# Nanobody substitutions against a Streptomyces peptidase inhibitor family I36 protein

Target, a peptidase inhibitor family I36 protein from Streptomyces: MKDKMIISKRAVQTAVAVACAVFGLAGPASASTAGANACTSGNSCASISGLTGHAAANNNGADCAYKNLCLYTGTNYTGTRYDLYSCKTYYLLKWYGNGSYVNNETANAVANYYDENGGYLHSDVPGMKSGQMDYSPVWSVRNC

Starting nanobody binder, numbered sequentially along the chain: EVQLVESGGGLVQAGGSLRLSCVASGITISNNLMAWYRQPPGNERDWVATIQRSQTYYADSVKGRFTVSRDNAKNTLYLQMNSLEPEDTATYYCWDALHDIWGQGTLVTVSS

This is the structural model for those sequences.
């Protein structure tokens, strides 16, 4: 079970700064990260392996399409929304604070949340939502 | 054979109370992830409450009025419904998520 958690939410990298200097003004200036410490709290650097995040519509979770479990990096369905559609285990990277979720999955689906040791933390079922979820202990979610 | 059977529904006036029961047979429901759903007439099935182990969760529309609980010795899930409103009128179903089994439902009618 620990082998599936090798993608650590504690992996903080600063290598990007060197590449930005080489590109000059040609690329979008990621006005830079404030350094490694900026990604050690909160959800500003959060992502889910294999998924592209989308800006939340800030409409109380109504942007979570049917058949998805949606995880939000901000509380009250704000920030970046990740759409978990397939029945599999998803790994959360750098989720260190409170966010939110909407379970808009099909009937009989269950989302299970696990810590870094594979310990059970939380479940949600279709129709559940919460404007505040502490993602700091959460390393993976299996949505089936 | 495995089944969940809901009971305790009926006609009640607004402001009243009912206690629904969901009796399991053929499985043990101790500590299982279980939920109550309701289907208002002509509408989709809505989530009402969830229990897992001793943790409970409620839809905003029922929070503070409804309480889900479980008696492991009787292998029974309960939904205590207080301060009932006409919009609580629905068929109520229990679901055992671990075994993916639904009851047949019990009708609750709240008159104004």
């Amino acid at each position: 079970m620990k082998d599936k958690m090798i993608i650590s939410k504690r992996a903080v990298q600063t290598a990007v700064a060197v590449a930005c200097a080489v590109f000059g003004l040609a690329g979008p200036a990621s006005a830079s990260t404030a350094g490694a410490n900026a990604c050690t709290s909160g959800n500003s650097c959060a992502s889910i392996s294999g998924l592209t995040g989308h800006a939340a519509a800030n409409n109380n979770g109504a942007d979570c399409a049917y058949k998805n479990l949606c995880l939000y990096t901000g509380t009250n369905y704000t920030g970046t929304r990740y759409d978990l559609y397939s029945c599999k285990t998803y790994y959360l990277l750098k989720w260190y604070g409170n966010g939110s979720y909407v379970n808009n999955e099909t009937a009989n689906a269950v989302a299970n949340y696990y810590d870094e040791n594979g310990g059970y933390l939380h479940s949600d079922v279709p129709g559940m939502k919460s404007g505040q979820m502490d993602y700091s202990p959460v390393w993976s979610v299996r949505n089936c | 054979e495995v089944q969940l059977v809901e009971s305790g529904g009926g006609l009640v006036q607004a402001g009243g109370s009912l206690r629904l029961s969901c009796v399991a047979s053929g499985i043990t429901i101790s500590n299982n992830l279980m939920a109550w759903y309701r289907q208002p007439p002509g509408n989709e099935r809505d989530w009402v409450a969830t229990i897992q182990r001793s943790q409970t969760y409620y839809a905003d529309s029922v929070k503070g009025r409804f309480t889900v609980s479980r008696d492991n010795a009787k292998n029974t899930l309960y939904l205590q419904m207080n301060s009932l409103e006409p919009e609580d009128t629905a068929t109520y179903y229990c679901w055992d998520a671990l075994h993916d089994i639904w009851g047949q439902g019990t009708l609750v009618t709240v008159s104004s």

All structures and effects on binding described here were predicted by computation, not measured in the laboratory.

## Threonine 50 to isoleucine

This substitution in the binder's CDR2 was strongly disfavored by the calculation. Thr50 had rested against target Met128, whereas the candidate could not be placed reliably on the target. Isoleucine replaces a hydroxyl with a larger hydrocarbon branch, which may have left too little room beside the methionine. The starting design was kept.

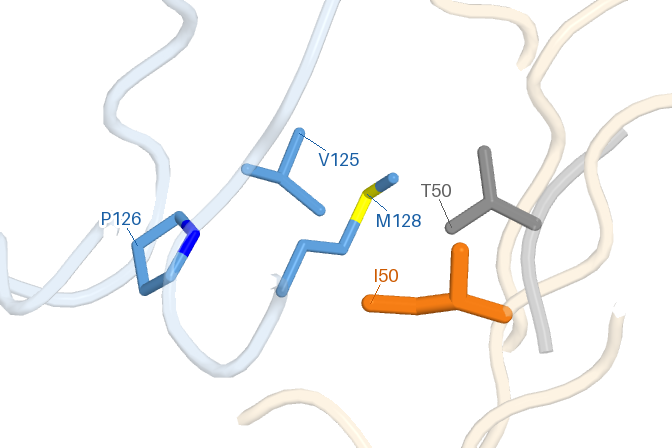
Threonine 50 to isoleucine near target Val125, Pro126 and Met128, with the old side chain gray, the new one orange and target residues blue. These views use one predicted model apiece and draw its polar contacts as dashes; the discussion ignores those that don't recur across predictions.

## Leucine 33 to glutamine, glutamine 52 to serine, arginine 53 to isoleucine and tryptophan 95 to glycine

The calculation strongly disfavored this candidate, and its binding mode was uncertain. Previously, Leu33 in CDR1 had covered target Val110, Ser123 and Val125, and Trp95 in CDR3 had lain against target Asn108 and Val125. In CDR2, Gln52 had hydrogen-bonded to target Tyr120, which Arg53 only grazed. Losing so much nonpolar surface was plausibly costly, although no single substitution could be blamed.

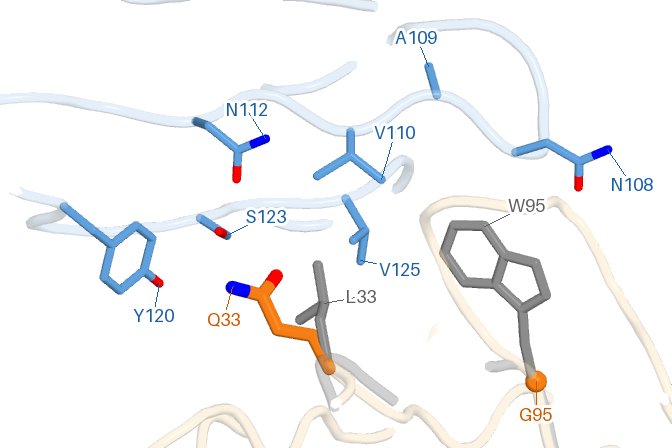
Leucine 33 to glutamine and tryptophan 95 to glycine, overlaid on the earlier pose near target Asn108, Val110, Ser123 and Val125.

## Glutamine 52 to phenylalanine and aspartate 100 to histidine

This pair was neutral in the calculation. Phe52 stayed against target Tyr120 but could not hydrogen-bond to it. In CDR3, Asp100 had hydrogen-bonded to target Asn108; His100 bonded to that residue's backbone, and binder Trp95 also gained a bond to Asn108. Gains and losses may have offset each other, and the starting design remained the best so far.

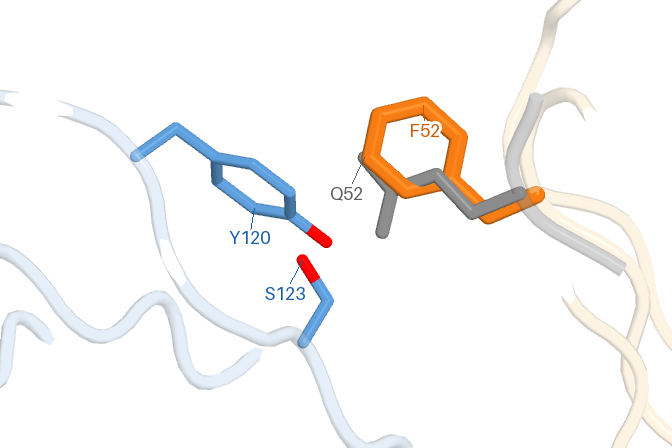
Glutamine 52 to phenylalanine beside target Tyr120 and Ser123.

## Leucine 33 to serine and tyrosine 57 to methionine

These substitutions were heavily disfavored, and no dependable complex emerged. Serine is too short and polar to reproduce leucine's cover of target Val110 and Val125. Methionine lacks the ring and hydroxyl of CDR2 Tyr57, which had touched target His122 and Met128 and hydrogen-bonded to the histidine. Either loss could have been responsible.

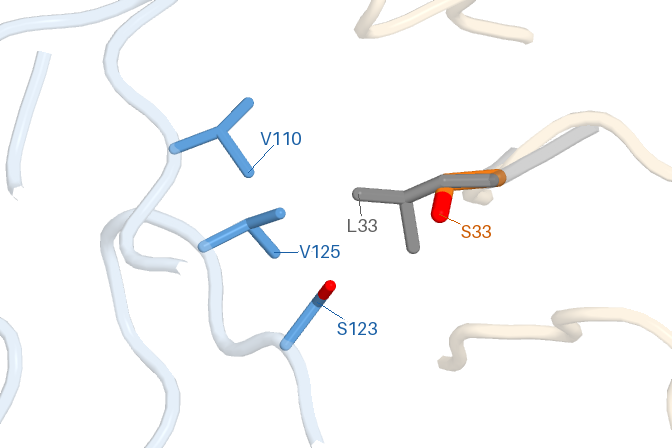
Leucine 33 to serine, overlaid on the earlier pose near target Val110, Ser123 and Val125.

## Glutamine 52 to aspartate and histidine 99 to tyrosine

The calculation favored this candidate, which became the best design so far. Like glutamine, Asp52 lay against target Tyr120 and hydrogen-bonded to it, while CDR3 position 99 made no persistent target contact before or after. A carboxylate can be a good acceptor for a tyrosine hydroxyl, but the unchanged contacts did not reveal which substitution helped.

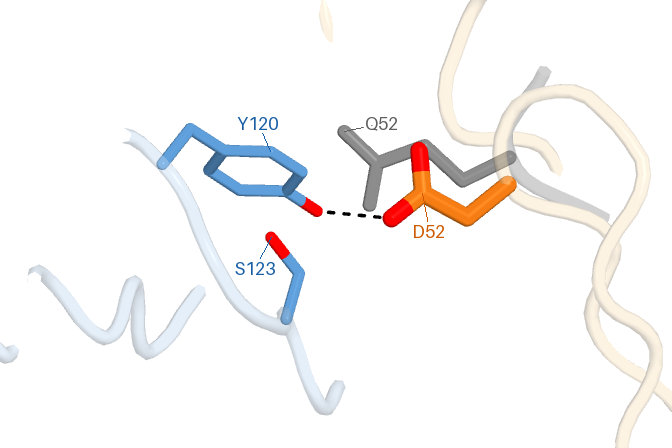
Glutamine 52 to aspartate beside target Tyr120 and Ser123.

## Leucine 33 to isoleucine and aspartate 100 to tyrosine

Relative to the new best design, this pair was strongly disfavored. Ile33 retained target Ser123 but lost Val110 and Val125, and Tyr100 touched target Asn108 without the former hydrogen bond. The binder also shifted on the target, suggesting that the altered branching at 33, the larger ring at 100 or both disturbed the fit.

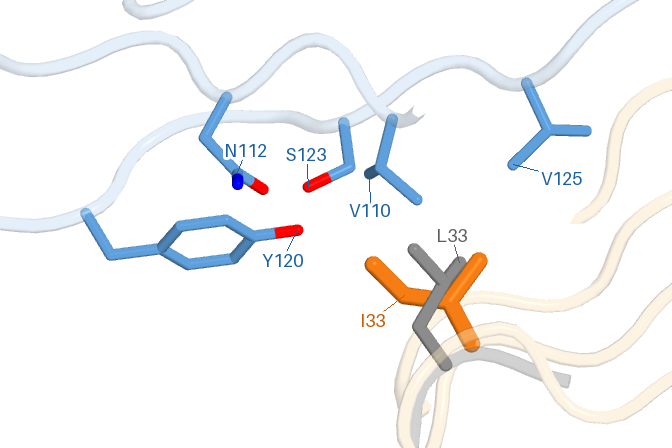
Leucine 33 to isoleucine near target Val110, Ser123 and Val125.

## Aspartate 100 to asparagine

This substitution was favored by the calculation and was carried forward with Asp52 and Tyr99. Asn100 remained against target Asn108, although the hydrogen bond disappeared, so the contacts alone did not explain the gain. A neutral amide of similar size may have been less costly to shield from water than a carboxylate.

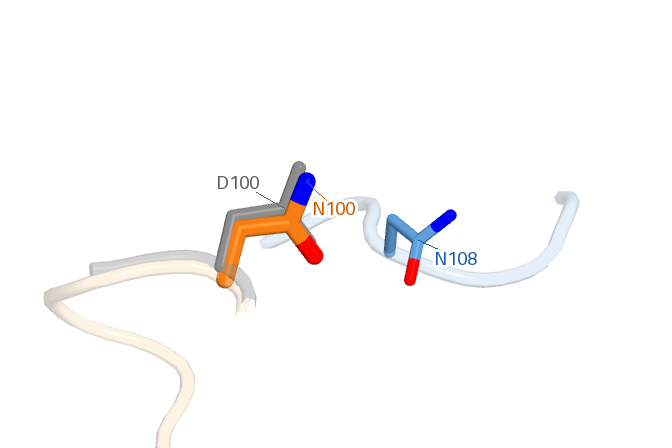
Aspartate 100 to asparagine beside target Asn108.

## Leucine 33 to histidine, aspartate 52 to methionine, arginine 53 to phenylalanine and tyrosine 57 to serine

The calculation strongly disfavored this combination and found no trustworthy placement for it. It removed the side chains that had hydrogen-bonded to target Tyr120 and His122, put a polar ring where Leu33 had met the target valines, and replaced the marginally contacting Arg53. The separate effects could not be distinguished.

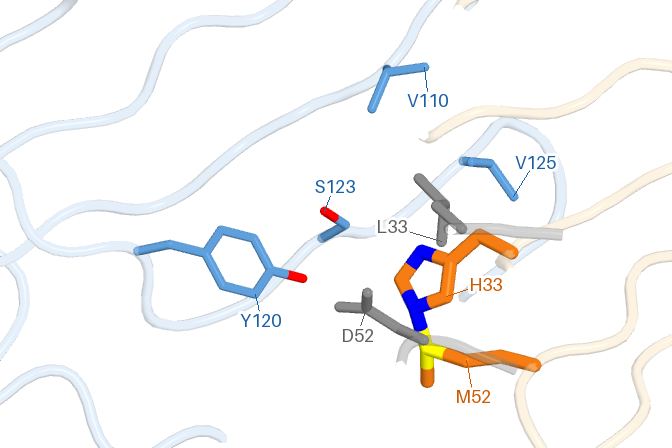
Leucine 33 to histidine and aspartate 52 to methionine near target Val110, Tyr120, Ser123 and Val125.

## Glutamine 55 to arginine

The calculation was essentially indifferent to this CDR2 substitution, and it was not adopted at this stage. Gln55 had made no lasting contact, whereas the longer Arg55 hydrogen-bonded to the backbone of target Leu121. The bond may have done little more than repay the cost of ordering a flexible side chain.

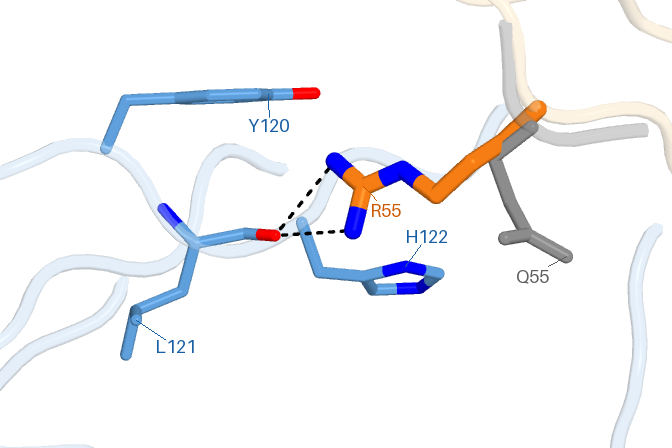
Glutamine 55 to arginine near target Tyr120, Leu121 and His122.

## Threonine 50 to tyrosine and tyrosine 57 to threonine

This exchange was strongly disfavored and left the binder's position unresolved. Both original residues had contacted target Met128, and Tyr57 had also bonded to target His122. Swapping them did not preserve the fit, perhaps because a ring crowded position 50 while threonine fell short at 57.

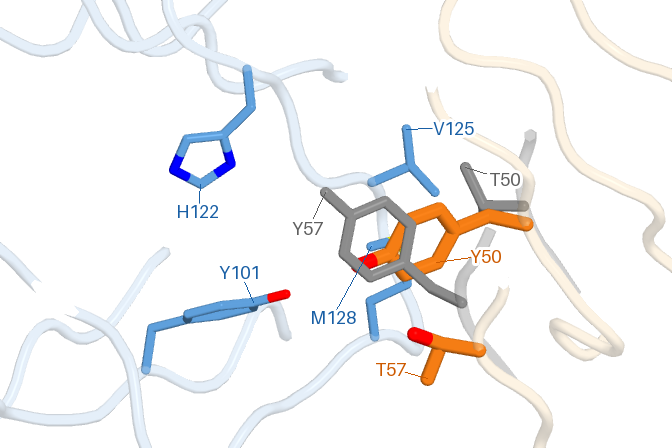
Threonine 50 to tyrosine and tyrosine 57 to threonine near target His122, Val125 and Met128.

## Leucine 33 to aspartate and tyrosine 57 to phenylalanine

The calculation heavily disfavored these substitutions and produced no credible complex. Aspartate introduced a charge where leucine had met target Val110 and Val125, a potentially costly setting for it. Phenylalanine kept the ring at 57 but lacked the hydroxyl for bonding to target His122. Neither change was tested alone.

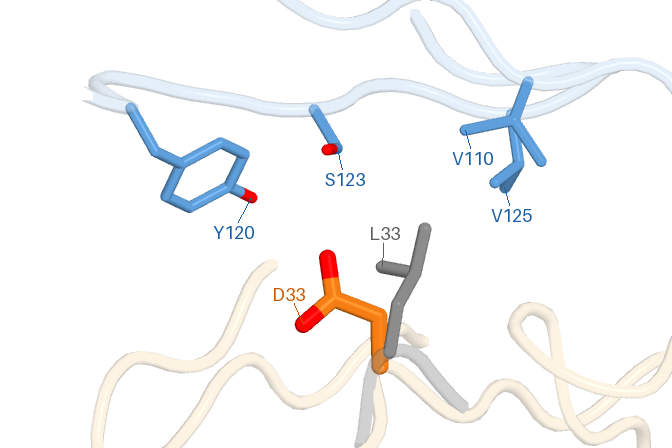
Leucine 33 to aspartate, overlaid on the earlier pose near target Val110, Ser123 and Val125.

## Leucine 33 to valine, glutamine 55 to arginine, tyrosine 58 to isoleucine and leucine 98 to asparagine

This candidate was favored by the calculation, and all four substitutions were carried forward. The smaller Val33 touched only target Ser123, but binder Ala97 now reached target Val110. Binder Asp52 gained contact with target His122 and a hydrogen bond to the backbone of target Ser123. Arg55 also settled against His122, while binder Tyr57 lost both its contact and its bond with that residue.

Positions 58 in CDR2 and 98 in CDR3 made no sustained target contact in either design. The smaller residue at 33 may have let neighboring side chains approach more closely, but no substitution could be credited individually.

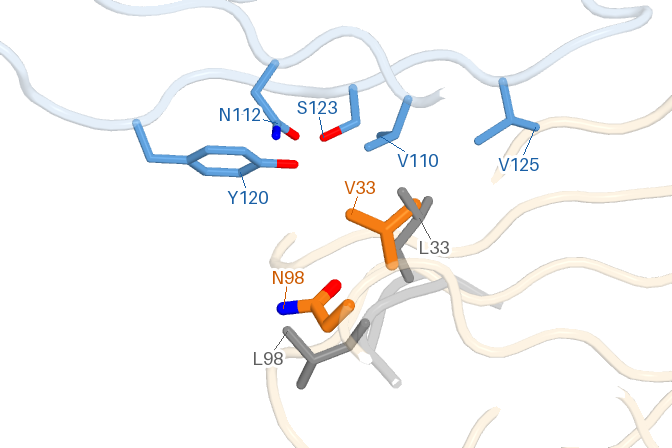
Leucine 33 to valine and leucine 98 to asparagine, shown with target Val110, Tyr120, Ser123 and Val125.

## Valine 33 to proline

Proline was strongly disfavored by the calculation, so Val33 was retained. Both residues touched target Ser123, leaving the difference unexplained by contacts. Proline restricts the backbone and lacks an amide hydrogen, which may have strained the end of CDR1.

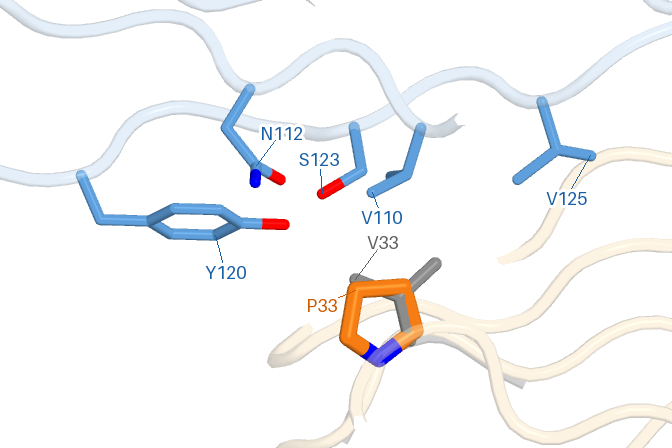
Valine 33 to proline near target Val110, Ser123 and Val125.

## Aspartate 52 to glutamine

The calculation strongly disfavored this reversion, and Asp52 stayed. Gln52 kept the hydrogen bonds to target Tyr120 and the Ser123 backbone and still touched His122, but its close packing moved from Tyr120 to Ser123. Binder Arg55 left His122 for a bond to the target's Leu121 backbone, Tyr57 regained His122, and Ala97 lost target Val110. Aspartate's shorter reach or its charge therefore appeared to support the surrounding arrangement in this design.

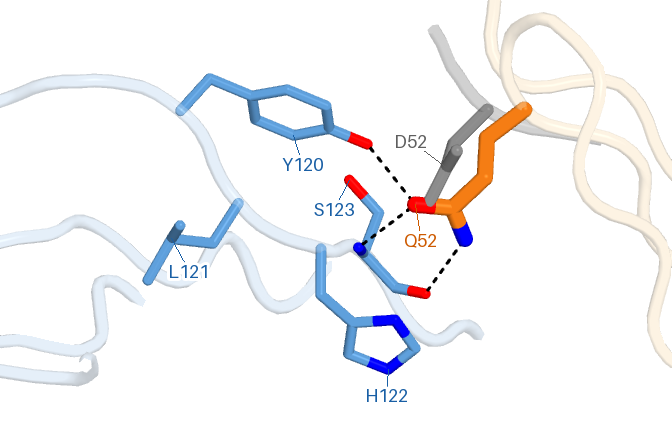
Aspartate 52 to glutamine near target Tyr120, Leu121, His122 and Ser123.

## Threonine 50 to serine and arginine 55 to glutamate

This pair was strongly disfavored by the calculation and was discarded. Lacking threonine's methyl group, Ser50 only brushed target Val125 and Met128, and Glu55 did not maintain arginine's contact with target His122. Binder Asp52 also lost His122, and Trp95 replaced Ala97 against target Val110. Looser packing at 50 or a second negative charge near Asp52 could have contributed.

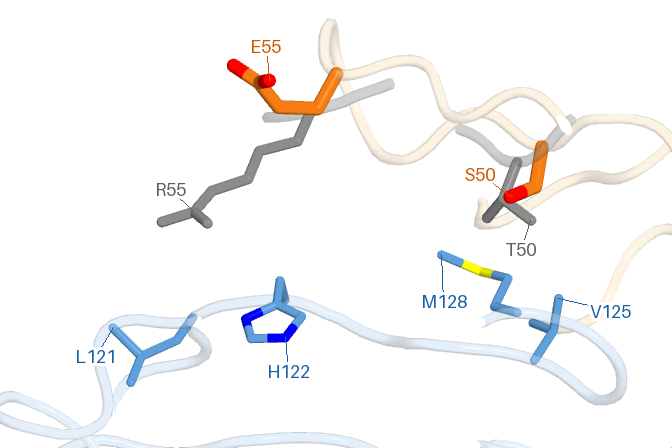
Threonine 50 to serine and arginine 55 to glutamate near target Leu121, His122, Val125 and Met128.

## The best design and what the predictions favored

The best design overall was the candidate that introduced Val33. It was strongly favored over the start, and its interface was predicted with confidence. It differed from the start by Val33, Asp52, Arg55, Ile58, Asn98, Tyr99 and Asn100.

Final sequence: EVQLVESGGGLVQAGGSLRLSCVASGITISNNVMAWYRQPPGNERDWVATIDRSRTYIADSVKGRFTVSRDNAKNTLYLQMNSLEPEDTATYYCWDANYNIWGQGTLVTVSS

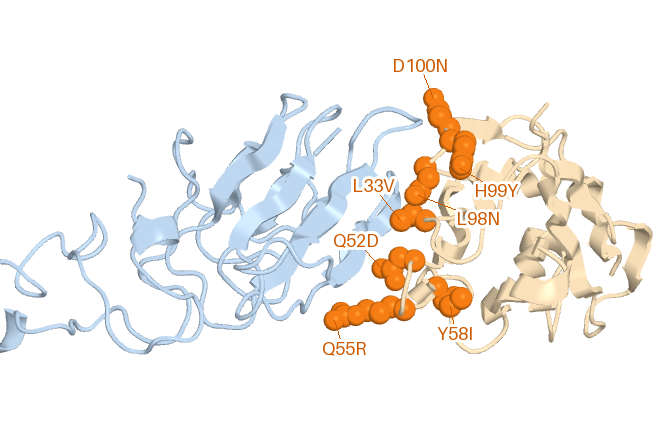
The final complex, with the target pale blue, the binder pale orange and side chains that differ from the start as orange spheres.

Along the target's Tyr120 to Ser123 stretch, the predictions favored a short, acidic hydrogen-bond acceptor at binder position 52, accompanied by Arg53 against Tyr120 and Arg55 against His122, although Arg55 alone was neutral. At position 33 they favored a compact aliphatic residue, leucine initially and valine in the final context. Proline was disfavored there, as were all combinations containing isoleucine or a polar residue at 33.

Target Met128 was met by binder Trp47, Thr50 and Tyr57. Every candidate that enlarged or shrank Thr50 was disfavored, as was every candidate replacing Tyr57, though Tyr57 was never changed alone. At target Asn108, the predictions favored neutral asparagine over aspartate at binder position 100, alongside Trp95 and the hydrogen-bonding Trp102. Binder Ala97 covered target Val110, and Tyr37 bonded to the target's Pro126 backbone; like Trp47 and Trp102, neither was varied.

Overall, the predictions favored keeping this aromatic surround and closely matching side-chain size at positions 33, 50 and 52, while an added hydrogen bond did not by itself ensure a better design.